# Fitting an antibody to the ribosomal silencing factor RsfS

A surface that mixes oily side chains with charges and exposed backbone poses a chemical problem: a binder must cover the nonpolar parts without leaving polar groups stranded, cut off from water. Our site, on RsfS from Prevotellaceae, is such a surface, built from strands, loops and a stretch of helix.

Target sequence: MEETKQLVDIITEGIQEKKGSGIVIADLRGIEGSIANYFVICQGSSPAQVEAIAESVSDFARKKAGEKPVNVAGLGNDQWVAIDYVDVLVHIFQPETRAFYDLENLWEDAPLTKIADID

Starting antibody Fv: VH: EVKLVESGGGLVQPGGSLRLSCATSGFKINISEMAWVRQPPGKALEWLAFIEPEFQGETTDYSASVKGRFTISRDNSQSILYLQMNTLRAEDSATYYCARDPYRLYYYQYWGQGTLVTVSA VL: QVLMTQTPLSLPVSLGDQASISCRSSQSVLNEYGSSNLEWYLQKPGQSPKLLIYKASYRFSGVPDRFSGSGSGTDFTLKISRVEAEDLGVYYCFQNQQTPYTFGGGTKLEIK

Computed backbone of the complex, before any changes:
Amino acid sequence: MEETKQLVDIITEGIQEKKGSGIVIADLRGIEGSIANYFVICQGSSPAQVEAIAESVSDFARKKAGEKPVNVAGLGNDQWVAIDYVDVLVHIFQPETRAFYDLENLWEDAPLTKIADID
Amino acid sequence: EVKLVESGGGLVQPGGSLRLSCATSGFKINISEMAWVRQPPGKALEWLAFIEPEFQGETTDYSASVKGRFTISRDNSQSILYLQMNTLRAEDSATYYCARDPYRLYYYQYWGQGTLVTVSA
Amino acid sequence: QVLMTQTPLSLPVSLGDQASISCRSSQSVLNEYGSSNLEWYLQKPGQSPKLLIYKASYRFSGVPDRFSGSGSGTDFTLKISRVEAEDLGVYYCFQNQQTPYTFGGGTKLEIK
């Protein structure tokens, strides 16, 4: 529990390091049948930035939390990259793809935390 | 609530065709990997095909046993997954399930209850 | 095509026993991240399959902690520490490392 929340914080730092924006943390712990404890959802403005954010998240998670992903999907295309840390699922989108899939609204009752963008 | 309901099964002669439907609700089908899995009576599960999310171009792949005869497809606006089955054989007799992975994890977390196909002369 | 071999085919137990089911793949199912793309499903009589374990060892949400998965690469084990009546049914391993994806032949857990 506390390790998972520390991982979410470290992932957030990794996103911010590459100026990822629109960071939303969905708390799924109260949702029956959920696949993870948290979604961390963010965006990059280009394929290159999405990939840079994914690399930064992986680097921060490894160096600061000792965590490796069990899978990564979407690299290369970089419209939607998903990084699976088991208890935490990281979703990195380009803006149009994020708006289209709207993952934040899949569960009505999940608490959402918005992290302000940094310069 | 996520629901998947298969339909379109029935009795068909060898060489015939059927189209199975999987009606879905409670999720956006276009963001999910969807799959068909079958089970002949009293036998093991057999993975048949998947279709990837719309974002990934809806690419498909098939088991060798059905490639060239079966086609997976979906209608994202109506939230229906399909399996077109052509050139049916007796060994295609099975219960057919649809299954879903909503988050690119390739774990089939949601399954329908199945529809029975019987291929008999 | 990756062949998945399960043993035993039938596993009679008494309630409260430990059960152990083996799955062996003909090729490694490790992904590039060092995780094994190996899942365990339970199919109870008259029901559709349900996911129990993914990536060889992680329990899916809601799965009791008496279920544990272990192994890597080609050799995998599912253990049930104390079998309950609700655990009876057919267990399948499944690999999704390489298409076509393949199930094992199944192991029927039943009361002796």

Structures and binding effects here are computed estimates, and none has been checked by experiment. Numbering runs sequentially along each chain. Antibody residues are marked VH or VL, and unmarked residues belong to the target. Each trial applies swaps to the template, the best design so far, and is compared with it.

## Trial 1: VH I31E and VH R104V

VH I31, in CDR-H1, rests against W80, Y101 and L106. VH R104, in CDR-H3, lies along A73 and W80 and hydrogen-bonds to the W80 backbone.

The variant underperforms in silico, and the model cannot place it reliably. A carboxylate among hydrophobic residues may be costly, but either swap could be responsible.

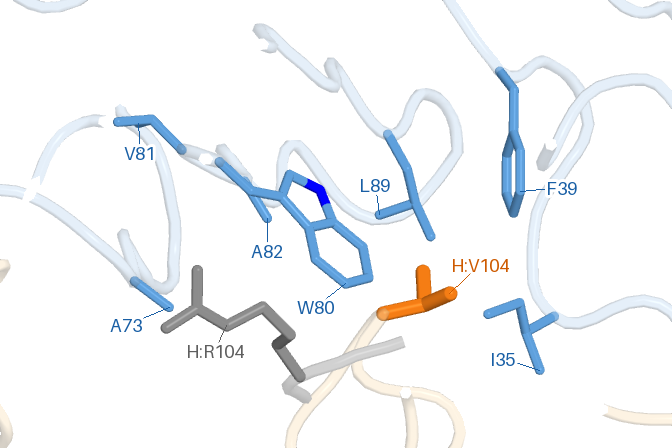
VH R104V near target A73 and W80, overlaid on the template's pose, with the old side chain gray, the new one orange and target residues blue. Here and below, any dashes link polar atoms that lie close in one sampled model; the text goes by what most predictions agree on, which may be fewer bonds.

## Trial 2: VH F55H, VH Y107S and VL Y33S

VH F55 (CDR-H2) contacts W80 and Y101, VH Y107 (CDR-H3) hydrogen-bonds to D84, and VL Y33 (CDR-L1) covers N71 and V72.

Predicted affinity decreases, and no dependable pose emerges. Each aromatic becomes smaller and more polar, so lost packing is a plausible shared cause.

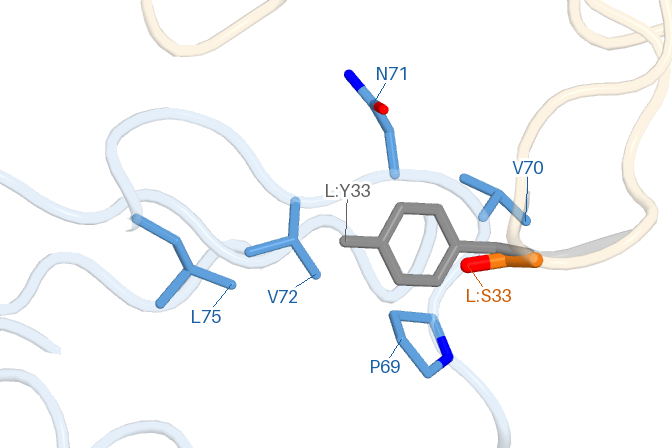
VL Y33S beside target V70, N71 and V72, overlaid on the template's pose.

## Trial 3: VL S35W

VL S35, in CDR-L1, sits against V70.

With tryptophan, the antibody is less likely to bind, by the model, and its placement is uncertain. The indole probably needs more room than this spot offers.

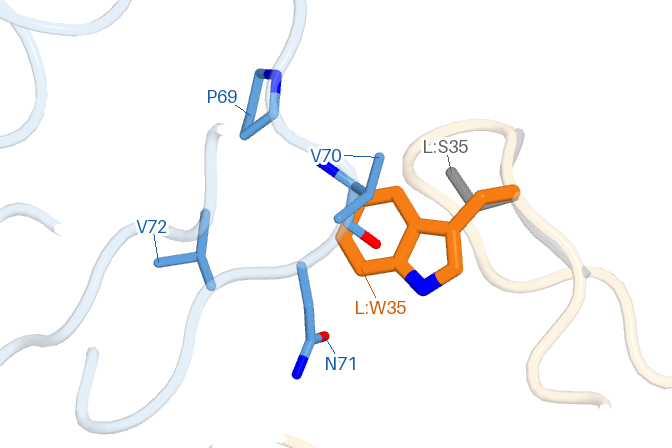
VL S35W near target V70, overlaid on the template's pose.

## Trial 4: VH I31G

This swap removes the side chain that meets W80, Y101 and L106.

It is predicted to boost binding and enters the template. VH G31 only grazes W80 and Y101, and VH F55 loses its backbone hydrogen bond to Y101. The contacts do not explain the gain, though glycine may relieve crowding or let the loop relax.

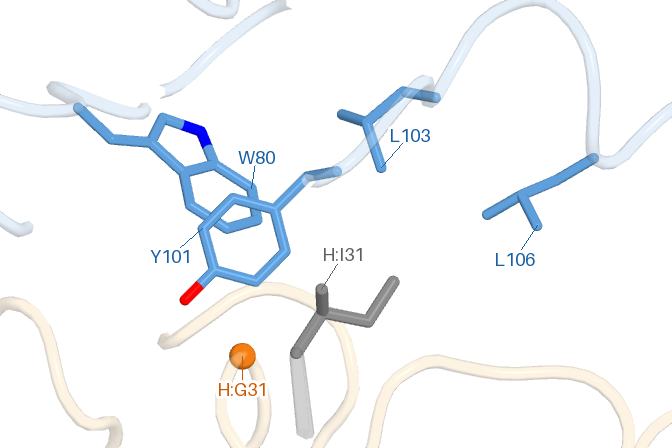
VH I31G with target W80, Y101 and L106.

## Trial 5: VH L105I, VL S35K and VL F60N

VH L105 (CDR-H3) touches D84 and L89. VL S35 now hydrogen-bonds to the V70 backbone, and VL F60 (CDR-L2) leans on I35.

This combination underperforms the template in silico. VH I105 adds A82 to its contacts, but VL K35 meets V70 without the hydrogen bond and VL N60 lets go of I35. VH R104 also loses its bond to W80. These losses may outweigh the added packing.

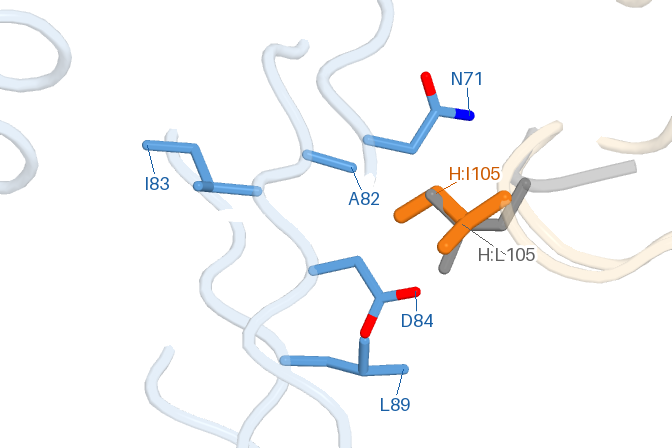
VH L105I among target A82, D84 and L89.

## Trial 6: VH Q56E, VH R104S and VH L105S

VH Q56, in CDR-H2, brushes G74. VH R104 hydrogen-bonds to the backbone of A73 and W80, while VH L105 contacts D84 and L89.

Predicted affinity increases, and all three swaps are carried forward. VH E56 meets A73 and hydrogen-bonds to the G74 backbone. VH S104 bonds to N71 through its own backbone, and VH S105 just skims D84. Nearby, VH F55 trades Y101 for A73 and G74, and VH Y103 trades W107 for W80. Smaller CDR-H3 side chains may let the loops settle against the strands, although no swap can be credited individually.

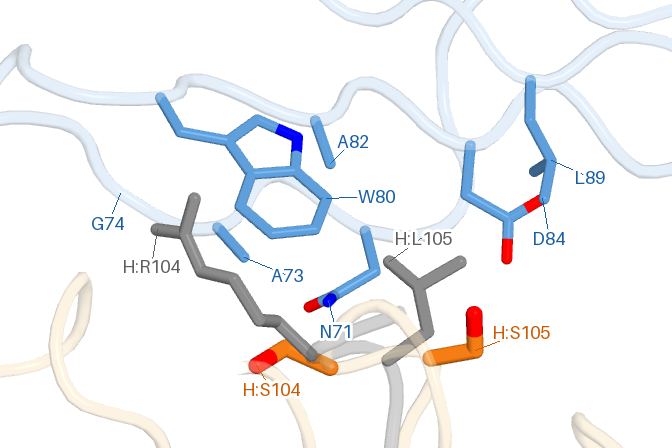
VH R104S and VH L105S with target N71, A73, W80 and D84.

## Trial 7: VH Y106F and VL N31H

VH Y106 (CDR-H3) lies against N71, and VL N31 (CDR-L1) hydrogen-bonds to the V70 backbone.

The pair is predicted to diminish binding sharply, leaving no trustworthy pose. Losing the tyrosine hydroxyl or the asparagine amide could upset polar pairing along this strand.

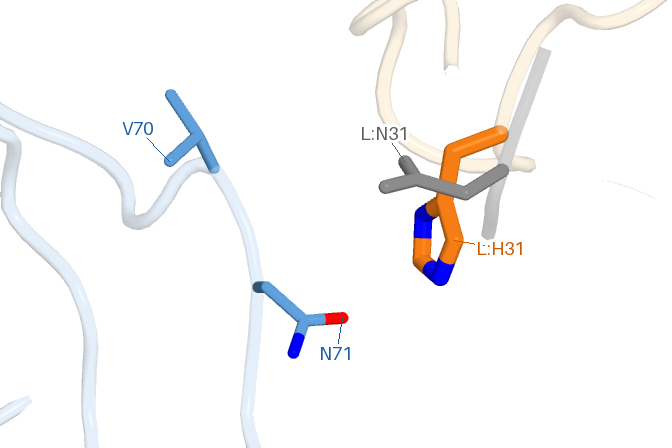
VL N31H by target V70 and N71, overlaid on the template's pose.

## Trial 8: VH N30L and VH F55M

VH N30, in CDR-H1, touches the helix residues F100 and Y101. VH F55 covers A73, G74 and W80.

The variant outperforms in silico and becomes the template. VH L30 contacts F100, and VH M55 keeps the phenylalanine's partners. VH E54 gains a hydrogen bond to Y101, and VL S61 reaches G33. Leucine plausibly suits an aromatic neighbour, and flexible methionine may fit the strand surface better, but their contributions are not separated.

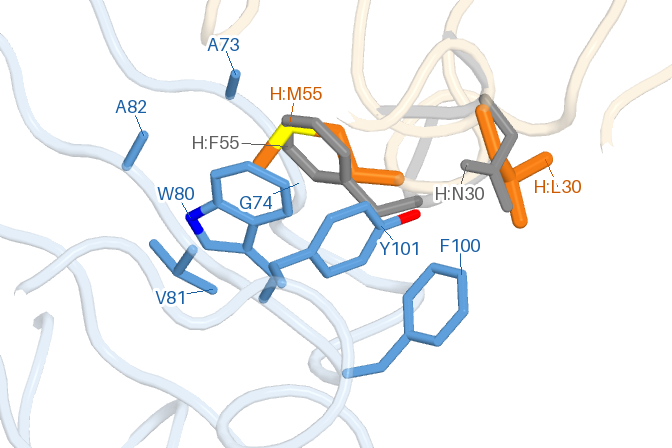
VH F55M and VH N30L with target A73, G74, W80, F100 and Y101.

## Trial 9: VH S32F

VH S32, in CDR-H1, has no lasting contact with the target.

Predicted affinity decreases steeply. The new ring reaches W80, but VH M55 moves off G74 toward N77, Q79 and Y101. The bond from VH E54 to Y101 disappears, as does the contact between VH Y103 and F39. The added bulk seems to disturb neighbours that already fit.

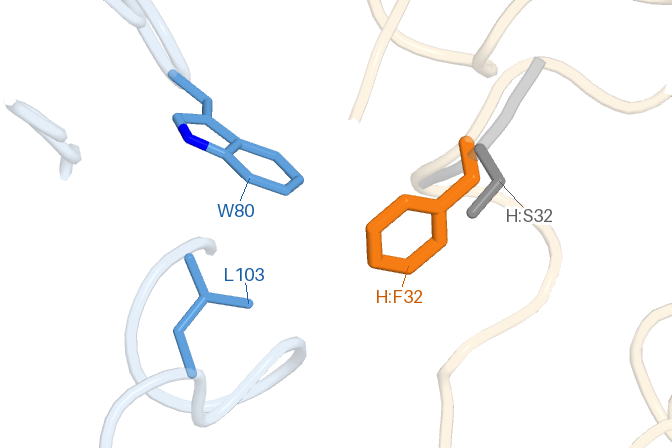
VH S32F near target W80 and L103.

## Trial 10: VH Y106P and VL L30V

VH Y106 rests on N71, whereas VL L30, in CDR-L1, makes no consistent target contact.

By the model, this design is much less likely to bind. VH P106 hardly reaches N71, VL V30 stays uninvolved, and VL Y33 loses P69. Proline removes a ring and constrains the backbone, making it the likelier culprit, though valine could also alter its own loop.

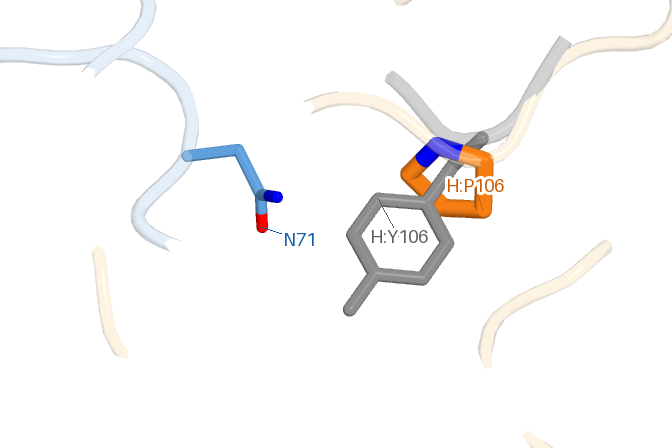
VH Y106P beside target N71.

## Trial 11: VL Y33Q and VL K55S

VL Y33 now spans P69, V70, N71 and V72. VL K55, in CDR-L2, touches V70.

The variant underperforms badly in silico and finds no reliable placement. Both swaps remove nonpolar surface around V70, which may explain the drop.

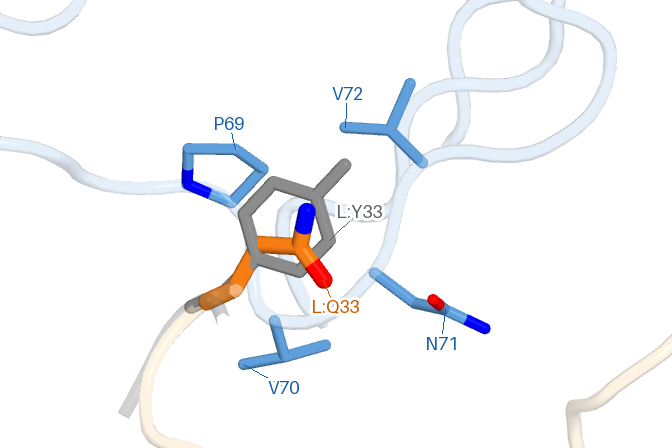
VL Y33Q with target P69, V70, N71 and V72.

## Trial 12: VH S32F, VH Y107W and VL S35A

VH S32 makes no persistent contact, VH Y107 now sits against I35, and VL S35 meets V70.

Together the swaps are predicted to diminish binding. VH W107 and VL A35 keep the same partners, and this time VH F32 finds none. The contacts offer no clear explanation.

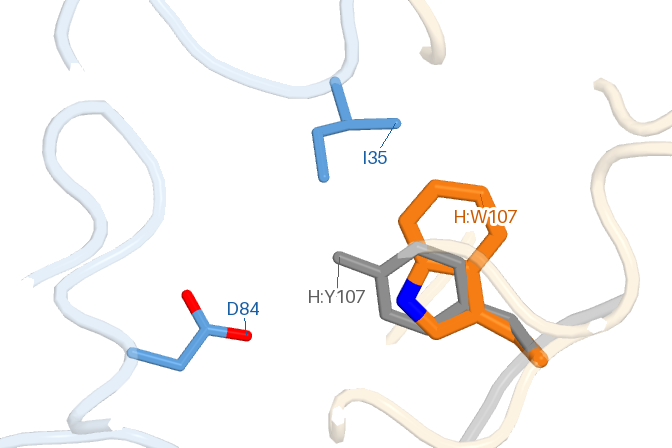
VH Y107W near target I35 and D84.

## Trial 13: VL Y33H

Histidine replaces the tyrosine lying across P69 through V72.

Predicted affinity decreases greatly, and the pose becomes uncertain. Because the swap stands alone, it shows that aromaticity is not enough here. Imidazole is probably too small or too polar to cover this stretch.

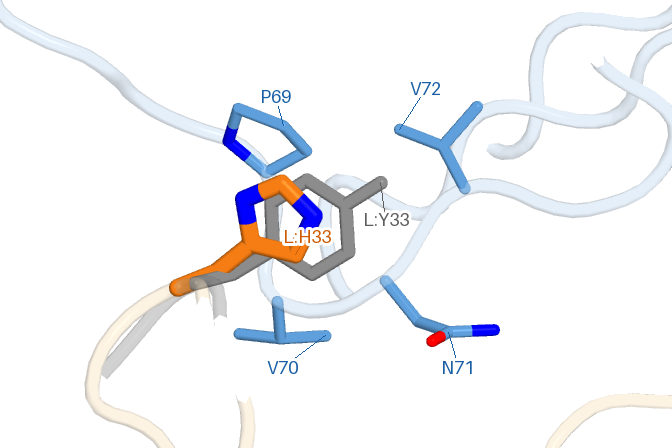
VL Y33H by target P69 through V72, overlaid on the template's pose.

## Trial 14: VH M55F, VH Y106T and VL Y33L

VH M55 contacts A73, G74 and W80, VH Y106 touches N71, and VL Y33 covers P69 through V72.

The result is far less likely to bind, by the model, and docks differently. VH F55 meets target E55, VH T106 meets K68, and VL L33 lands among E3, Q6, L7, A65 and E67. Removing both tyrosines may leave too little to hold the previous orientation.

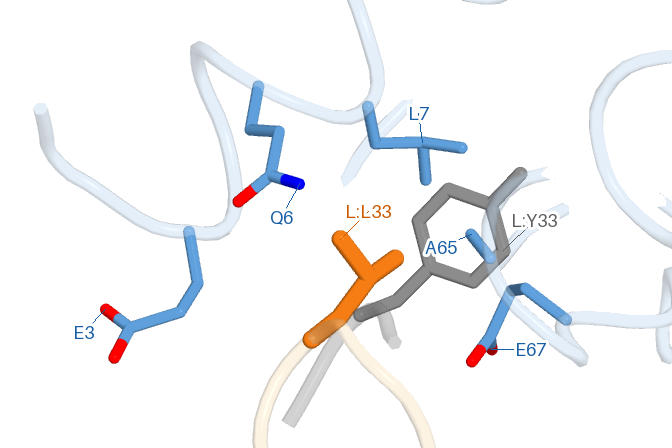
VL Y33L with target E3, Q6, L7, A65 and E67, with the old binder overlaid on the variant's pose.

## Trial 15: VL Y33V

A short, branched side chain takes the place of the ring over P69 through V72.

This swap is predicted to diminish binding severely, and the model settles on no convincing pose. Valine is hydrophobic but presumably lacks the reach, consistent with the other replacements here, all smaller than tyrosine.

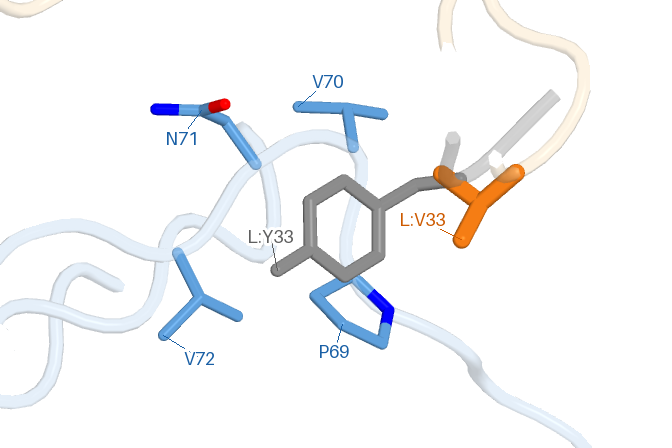
VL Y33V near target P69 through V72, overlaid on the template's pose.

## Trial 16: VH L30I, VH E54P and VL S35A

VH L30 contacts F100, VH E54 (CDR-H2) hydrogen-bonds to Y101, and VL S35 touches V70.

The design underperforms by a wide margin in silico. VH I30 touches F100 and Y101, and VL A35 keeps V70, but VH P54 only brushes Y101. VH K28 loses its packing against F100 and Y101, and VH M55 leaves G74. Proline cannot supply glutamate's hydrogen bond and may reshape CDR-H2, though its effect is not isolated.

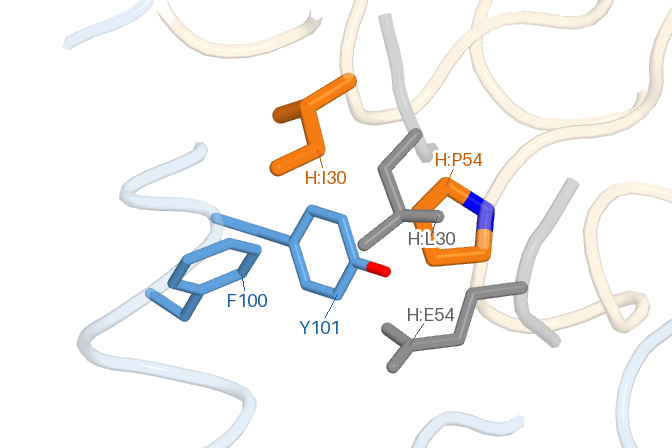
VH L30I and VH E54P with target F100 and Y101.

## What this target wants from a binder

The best design overall comes from trial 8. It carries VH N30L, I31G, F55M, Q56E, R104S and L105S, with VL unchanged. Its interface is modelled with confidence, and it far outperforms the starting antibody in silico.

Final design: VH: EVKLVESGGGLVQPGGSLRLSCATSGFKILGSEMAWVRQPPGKALEWLAFIEPEMEGETTDYSASVKGRFTISRDNSQSILYLQMNTLRAEDSATYYCARDPYSSYYYQYWGQGTLVTVSA VL: QVLMTQTPLSLPVSLGDQASISCRSSQSVLNEYGSSNLEWYLQKPGQSPKLLIYKASYRFSGVPDRFSGSGSGTDFTLKISRVEAEDLGVYYCFQNQQTPYTFGGGTKLEIK

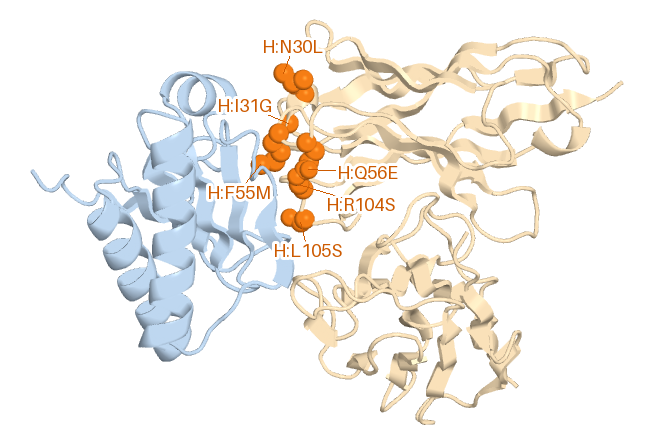
The final complex, with the target pale blue, the binder pale orange and side chains that differ from the start as orange spheres.

The predictions favor broad tyrosine coverage of P69 through V72. VL Y33 has the clearest support, since histidine and valine each lower predicted affinity sharply on their own. Beside it, VH Y106 covers N71 and VL N31 bonds to the V70 backbone, although both are changed only in combinations.

Elsewhere, the favored design sets nonpolar surface against nonpolar surface. VH Y103, never swapped, nestles among F39, W80, H91, L103 and W107. VH M55 covers A73, G74 and W80, VH K28 and VH L30 meet F100, and VH Y107 and VL F60 flank I35. Glutamates at VH 54 and VH 56 add hydrogen bonds to Y101 and the G74 backbone.

Between these contacts, the predictions favor small residues: glycine at VH 31, serine at VH 32 and VL 35 and, as part of a joint change, serine at VH 104 and VH 105. They argue against shrinking VL Y33, against bulky rings at VH 32 or VL 35 and, more tentatively, against proline at VH 54 or VH 106.